Q: The target is the Clan AA aspartic protease from Poribacteria bacterium.

Target sequence: MVRGVVIDHSPYVEVEVFGNRSQTVVTALLDTGFSADLCLPIEIGIALGLELWDVVETELADGTLNLEPSYSAHINWNGELRMVDVILTYSDEALVGTGLLEGKSVNIDFRTGEVMIE

Starting minibinder: RSQAERALEILESRGASPEVIARLMVVFLGVRYELSDEEIKELLKEEDIEKLKERFLRYVKEAQ

Backbone model:
Amino acid sequence: MVRGVVIDHSPYVEVEVFGNRSQTVVTALLDTGFSADLCLPIEIGIALGLELWDVVETELADGTLNLEPSYSAHINWNGELRMVDVILTYSDEALVGTGLLEGKSVNIDFRTGEVMIE
Amino acid sequence: RSQAERALEILESRGASPEVIARLMVVFLGVRYELSDEEIKELLKEEDIEKLKERFLRYVKEAQ
């Protein structure tokens, strides 16, 4: 079970990310409008030493398709080490997309501020 | 030819924006040379995309 909290009306979870050079924990927004696995700030991706994997198309919430470089990382996802695709952006906010939510149940309780993924 | 050069070619041939292309090159250089956050910000500021591309291609060749 992955646990998180609602902060300022948005659901967040902590994700441990492993790169070639180092590892870190990020606080990531659960973004159902993001159709891939993980989005990280460029600086974090560089510090982790992420390796370029491919060029992919991503779909944004408004239906726009973008070509993006995709990077490879591992995450500790509910106690399981998992290889994920990473998009690096100029934003200072990390995102968890529907790629990591596939096959999972997400509960966001805005009354208590609890987030749970199982 | 490296994955970085191949990715650049794909992005250019498919009409990716200069911003996306710059991001590829900045990340490659940042990882390759272990740039600090401050150095990355300097690299992102007002860098002529053609100048950035020259640095990128030079470093990709040197990485062999």

A: All structures and binding effects here are computed, and none is measured.

Q: What does the binder edit Ser2Ile do? Ser2, in the opening loop, has no lasting contact with the target.

A: The modelled interaction gets stronger, and this variant becomes the parent sequence. Ile2 lies against the target's Leu52, Trp53 and Asp54 and forms a backbone-to-backbone hydrogen bond with Trp53. Binder Arg1 gains contact with Trp53 and a salt bridge to Glu51, while Gln3 loses its hydrogen bond to Trp53 and Arg14 its salt bridge to target Glu57. A branched hydrophobic side chain probably helps settle the loop along this strand.

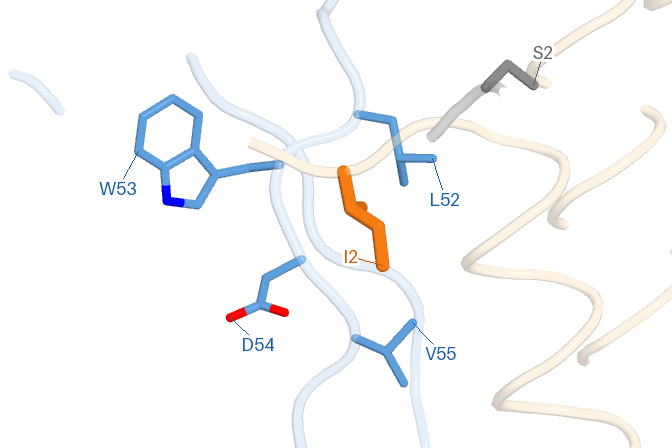
Ser2Ile beside target Leu52, Trp53, Asp54 and Val55, with the old side chain gray, the new one orange and target residues blue. Each close-up shows one of several predicted models, with close polar atoms joined by dashes; the discussion ignores those that don't recur across predictions.

Q: Binder Asp37, in the third helix, touches target Glu43. What about Asp37Arg?

A: Computed binding is essentially unchanged. Arg37 makes no persistent target contact, so the opposite charges never form a steady pair. Binder Arg14 regains its salt bridge to Glu57, but the parent sequence stays.

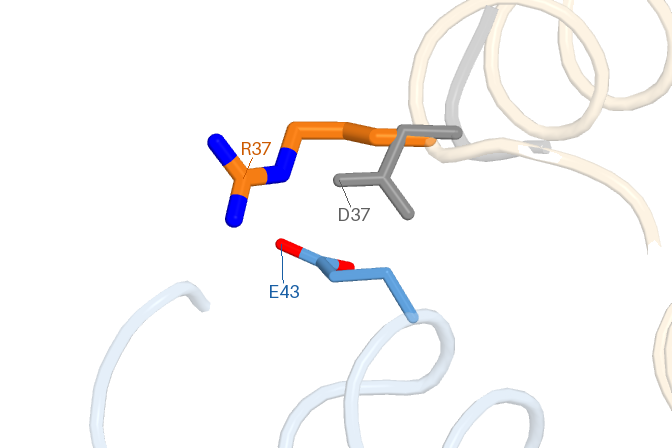
Asp37Arg with target Glu43.

Q: How does Ala7Gly fare? Ala7, in the binder's first helix, only grazes target Leu52 and Val55.

A: It scores level with the parent sequence. Gly7 is just as marginal, suggesting that the methyl group contributes little. Elsewhere, binder Val20 gains target Pro69, and Ile2 loses its packing against Trp53.

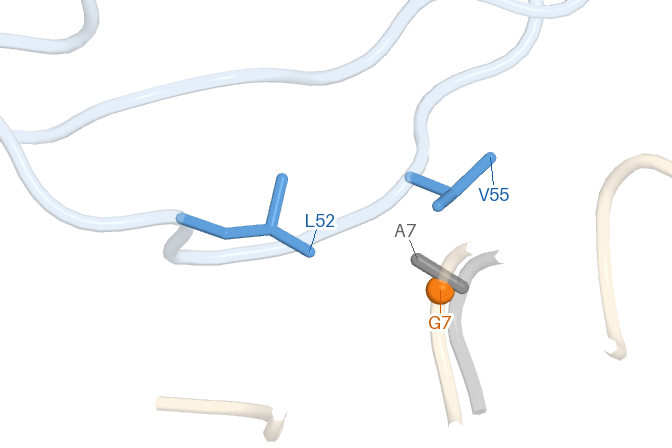
Ala7Gly near target Leu52 and Val55.

Q: Glu19, in the binder's second helix, rests against target Tyr90. What happens with Glu19Ala?

A: The modelled interaction holds steady. Ala19 gives up that packing but hydrogen-bonds to Tyr90 through its backbone, which may compensate.

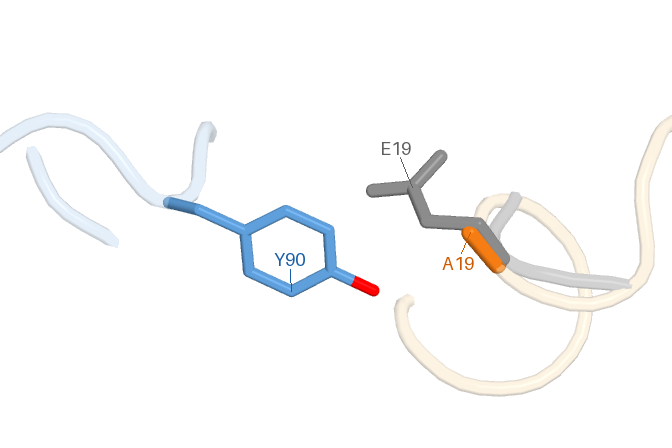
Glu19Ala beside target Tyr90.

Q: And Val27Ala? This second-helix valine contacts the target's Ile42, Tyr71 and Leu88.

A: Predicted binding stays about the same. Ala27 keeps Ile42 and Tyr71 but no longer reaches Leu88. Binder Val26 picks up Ile42 and Arg23 picks up target Thr89, so neighbors may make up for the smaller side chain.

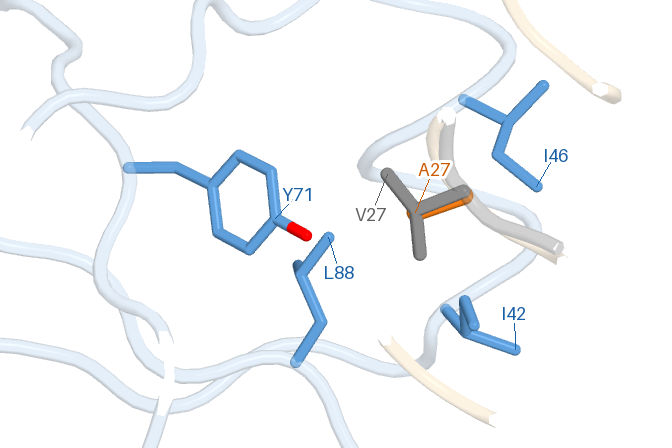
Val27Ala among target Ile42, Ile46, Tyr71 and Leu88.

Q: Leu44, in the binder's third helix, also touches target Tyr90. What does Leu44Tyr change?

A: Computed binding hardly moves. Tyr44 meets the same residue, and its aromatic ring apparently offers no advantage over leucine.

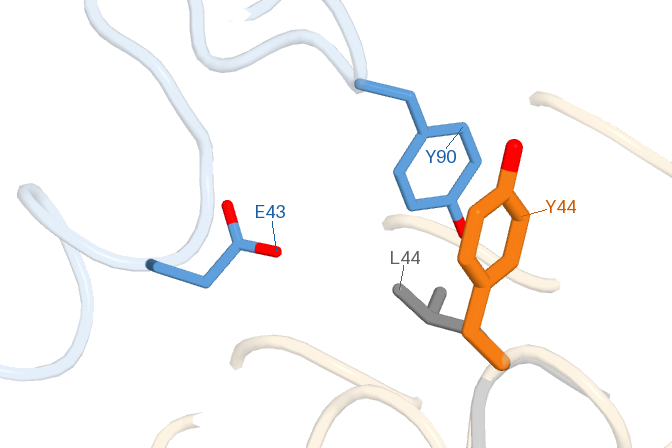
Leu44Tyr with target Glu43 and Tyr90.

Q: What about Ile2Lys? Binder Ile2 lies along target Leu52, Trp53 and Asp54, with a backbone hydrogen bond to Trp53.

A: This variant scores far below the parent sequence, which keeps Ile2. Lys2 holds none of those contacts, and binder Arg1 loses Trp53 too. Lysine, like the original serine, probably lacks the compact nonpolar bulk that anchors the loop, and the nearby acidic residues do not rescue it.

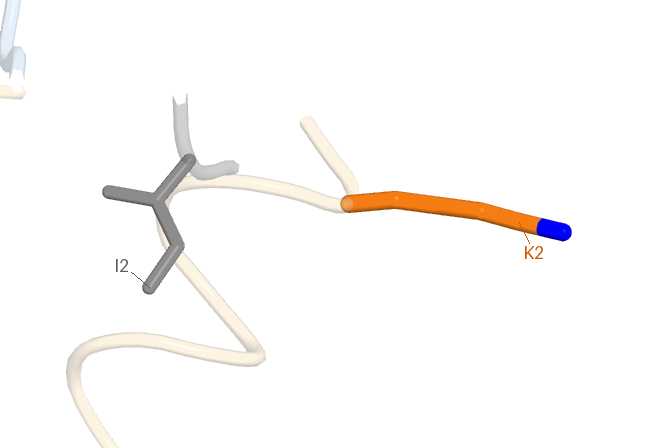
Ile2Lys, with no target residue close enough to be drawn.

Q: Binder Arg1 touches target Trp53 and forms a salt bridge with Glu51. How does Arg1His compare?

A: It is an equally good predicted binder. His1 touches both residues and replaces the salt bridge with a hydrogen bond to Glu51, so a full positive charge seems unnecessary.

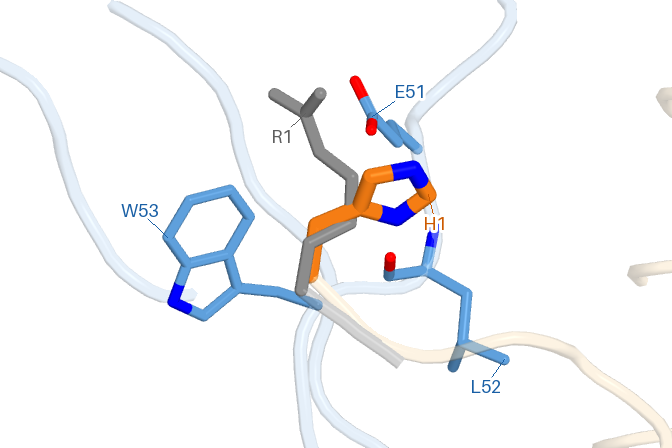
Arg1His beside target Glu51, Leu52 and Trp53.

Q: What does Glu19Thr do to the binder position that leans on target Tyr90?

A: The variant scores about even with the parent sequence. Thr19 keeps the contact and adds a backbone hydrogen bond to Tyr90. Binder Arg23 gains target Thr89 while Arg1 loses packing against Glu51, with no evident net benefit.

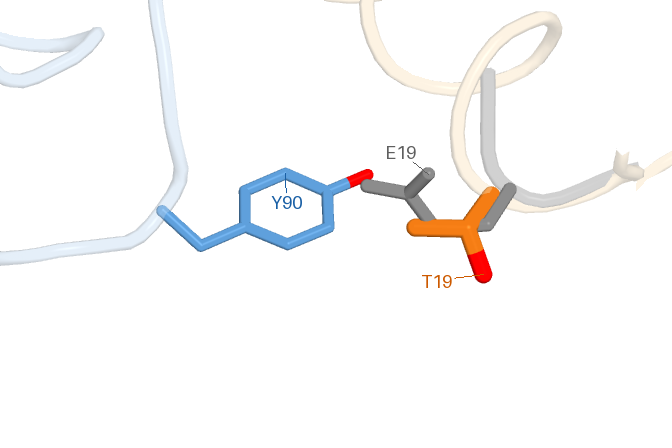
Glu19Thr next to target Tyr90.

Q: Leu11, in the binder's first helix, sits against target Val55 and Leu67. What follows from Leu11Ala?

A: Computed binding goes down sharply, so Leu11 stays. Ala11 loses Val55 and only brushes Leu67, and binder Leu24 loses target Leu52. Binder Ala16 and Val20 gain contacts with Leu67 and Pro69 respectively, but these apparently cannot replace a leucine covering the hydrophobic patch.

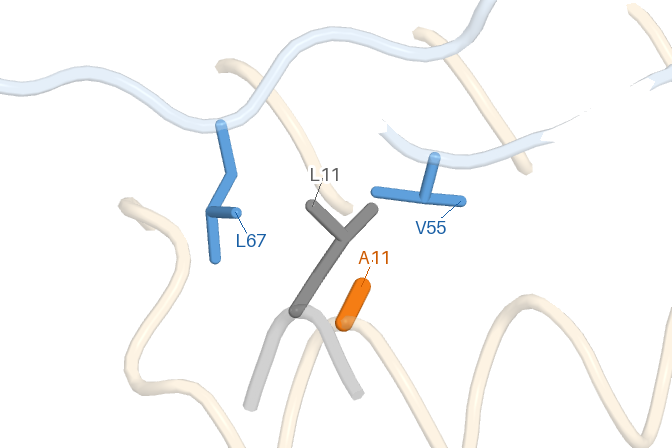
Leu11Ala with target Val55 and Leu67.

Q: Binder Leu24, in the second helix, contacts target Leu52 and Pro69. How does Leu24Glu do?

A: The modelled interaction gets much weaker. Glu24 still touches both and adds a hydrogen bond to target Tyr71, but burying a carboxylate among nonpolar groups likely costs more than that bond returns. Binder Ile2 also loses its hold on Trp53, and Ile10 on Val55, although the Arg14 salt bridge to Glu57 returns.

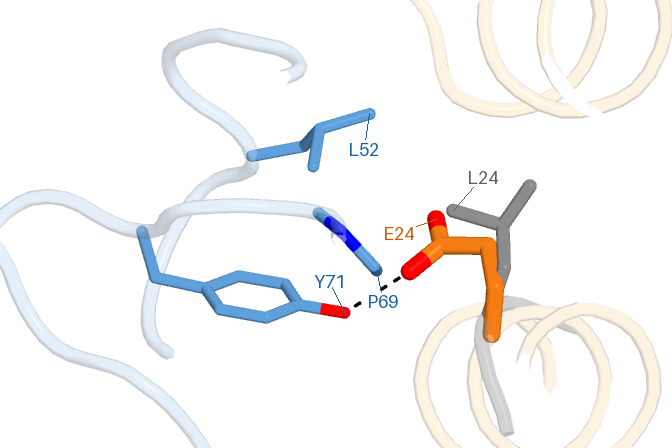
Leu24Glu among target Leu52, Pro69 and Tyr71.

Q: Glu34, in a binder loop, touches target Arg21. What is the effect of Glu34Lys?

A: Predicted binding shows no real change. Lys34 still touches Arg21 despite their like charges, which suggests that this contact depends little on charge.

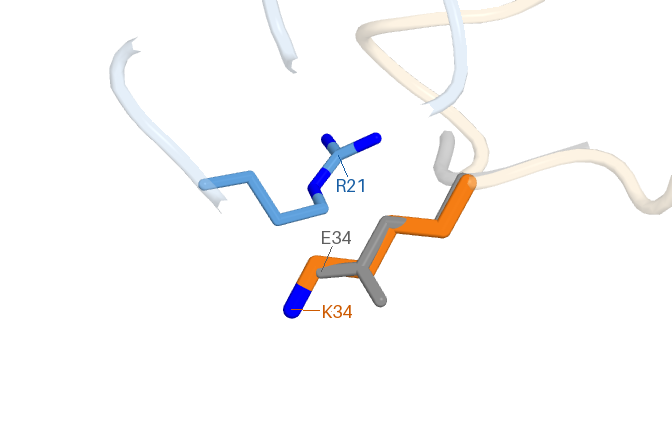
Glu34Lys beside target Arg21.

Q: What about Ile10His, where the binder's first helix meets target Val55?

A: It scores much like the parent sequence. His10 keeps the Val55 contact, and binder Arg14 regains its salt bridge to Glu57. This position seems able to accept a more polar side chain.

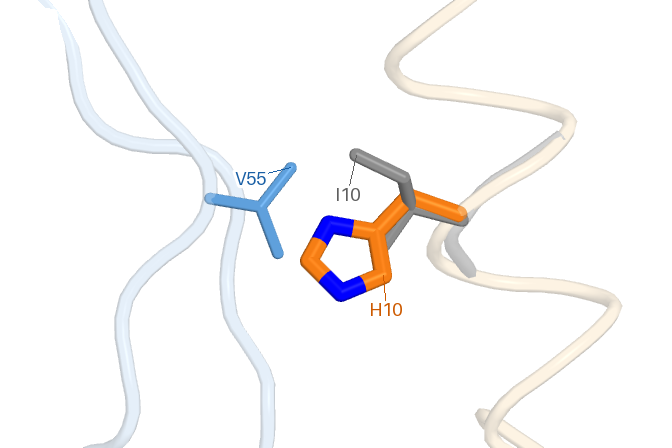
Ile10His against target Val55.

Q: Leu24Gln puts a neutral amide in place of the binder leucine touching target Leu52 and Pro69. What happens?

A: It is a much poorer predicted binder. Gln24 keeps both contacts and hydrogen-bonds to Tyr71, as glutamate does, so charge alone is unlikely to be the problem: the site seems to disfavor polar groups. Binder Ala16 gains Leu67, but Arg1 loses Trp53, Ile2 its backbone hydrogen bond, and Val27 its contact with Ile42.

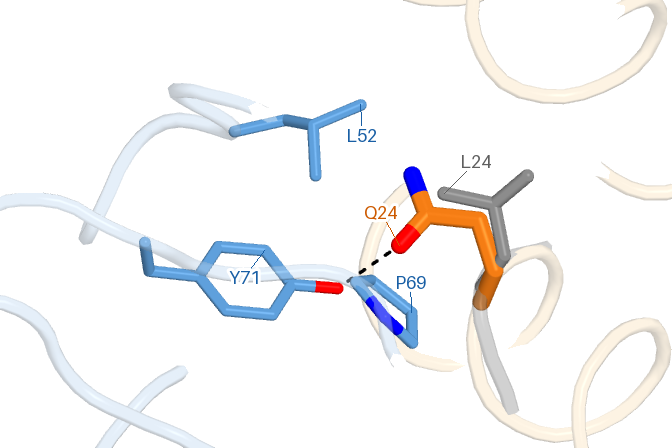
Leu24Gln with target Leu52, Pro69 and Tyr71.

Q: And Leu24Trp, with a large aromatic replacing the leucine against target Leu52 and Pro69?

A: Computed binding goes down a long way. Trp24 keeps Leu52 but loses Pro69, and binder Arg1 comes away from Glu51 and Trp53. Binder Ala16, Glu19 and Val20 make new contacts, hinting that the ring is too bulky and shifts how the binder sits.

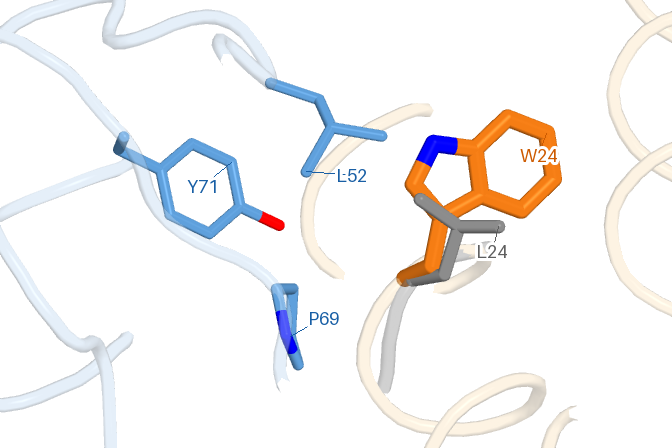
Leu24Trp near target Leu52, Pro69 and Tyr71.

Q: How does Glu19Ser fare, shortening the binder side chain that touches target Tyr90?

A: The modelled interaction is about as strong as before. Like alanine and threonine, Ser19 hydrogen-bonds to Tyr90 through its backbone, so the glutamate side chain appears dispensable.

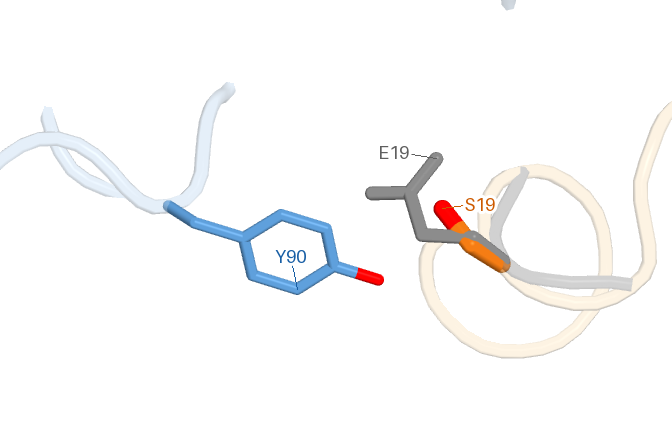
Glu19Ser beside target Tyr90.

Q: Leu24Val puts a smaller hydrophobic residue where the binder contacts target Leu52 and Pro69. What is the result?

A: It scores below the parent sequence, though by less than the other edits here, and Leu24 stays. Val24 keeps Pro69 but loses Leu52, and binder Val27 loses target Ile42. Valine probably has suitable chemistry but too little reach.

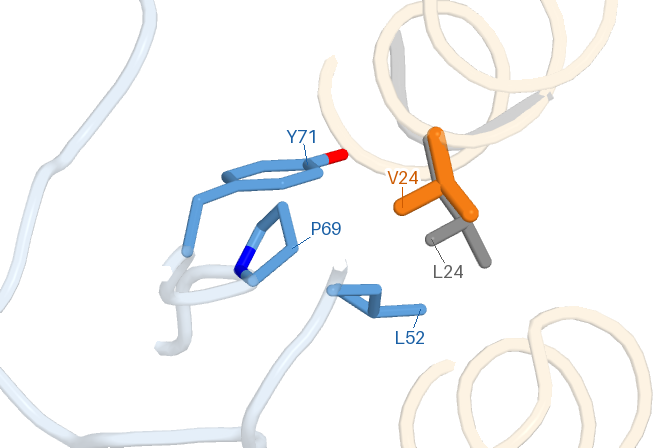
Leu24Val among target Leu52, Pro69 and Tyr71.

Q: What does Glu34Asn do to the binder's loop contact with target Arg21?

A: Computed binding stays level. Asn34 still touches Arg21, so acidic, basic and neutral side chains all seem acceptable.

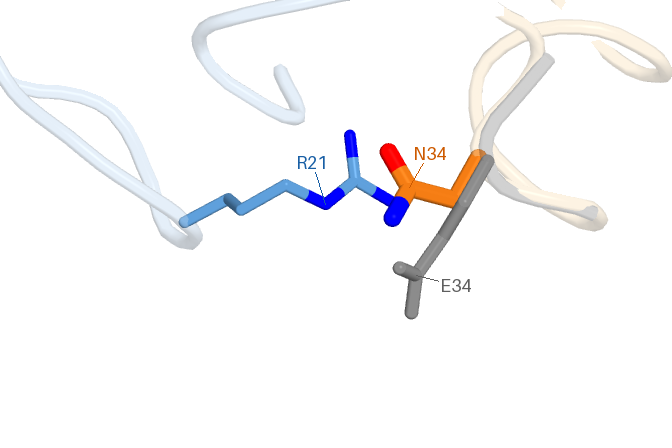
Glu34Asn next to target Arg21.

Q: Ala22, in the binder's second helix, has no consistent target contact. What about Ala22Glu?

A: This is a better predicted binder, and it becomes the parent sequence. Glu22 hydrogen-bonds to target Tyr90, and neighboring Arg23 gains contact with target Thr89. The longer side chain likely reaches a polar partner that alanine cannot.

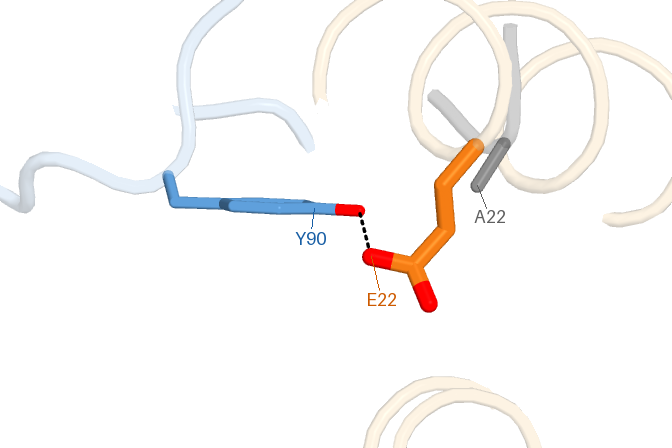
Ala22Glu with target Tyr90.

Q: Which design is best overall?

A: Ser2Ile/Ala22Glu, which scores far above the starting design and has a confidently predicted interface.

Final sequence: RIQAERALEILESRGASPEVIERLMVVFLGVRYELSDEEIKELLKEEDIEKLKERFLRYVKEAQ

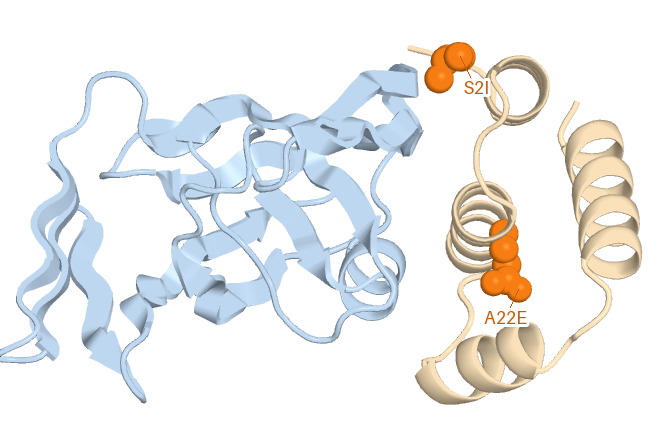
The final complex, with the target pale blue, the binder pale orange and the side chains that differ from the start as orange spheres.

Q: What does this target want from a binder?

A: The predictions favor well-fitted aliphatic side chains at three binder positions: Ile2 along the target strand from Leu52 to Asp54, Leu11 over Val55 and Leu67, and Leu24 against Leu52 and Pro69. They also favor Glu22 as a hydrogen-bonding partner for target Tyr90.

Binder Arg23 pairs with target Glu68, while Val31 and Ile40 cover target Ile46, but no variant tests their importance. Binder positions 1, 7, 10, 19, 27, 34, 37 and 44 tolerate the edits tried without a predicted gain.

The predictions argue against serine or lysine at position 2, alanine at 11, and polar, oversized or undersized residues at 24, where even an added hydrogen bond does not make up for losing leucine.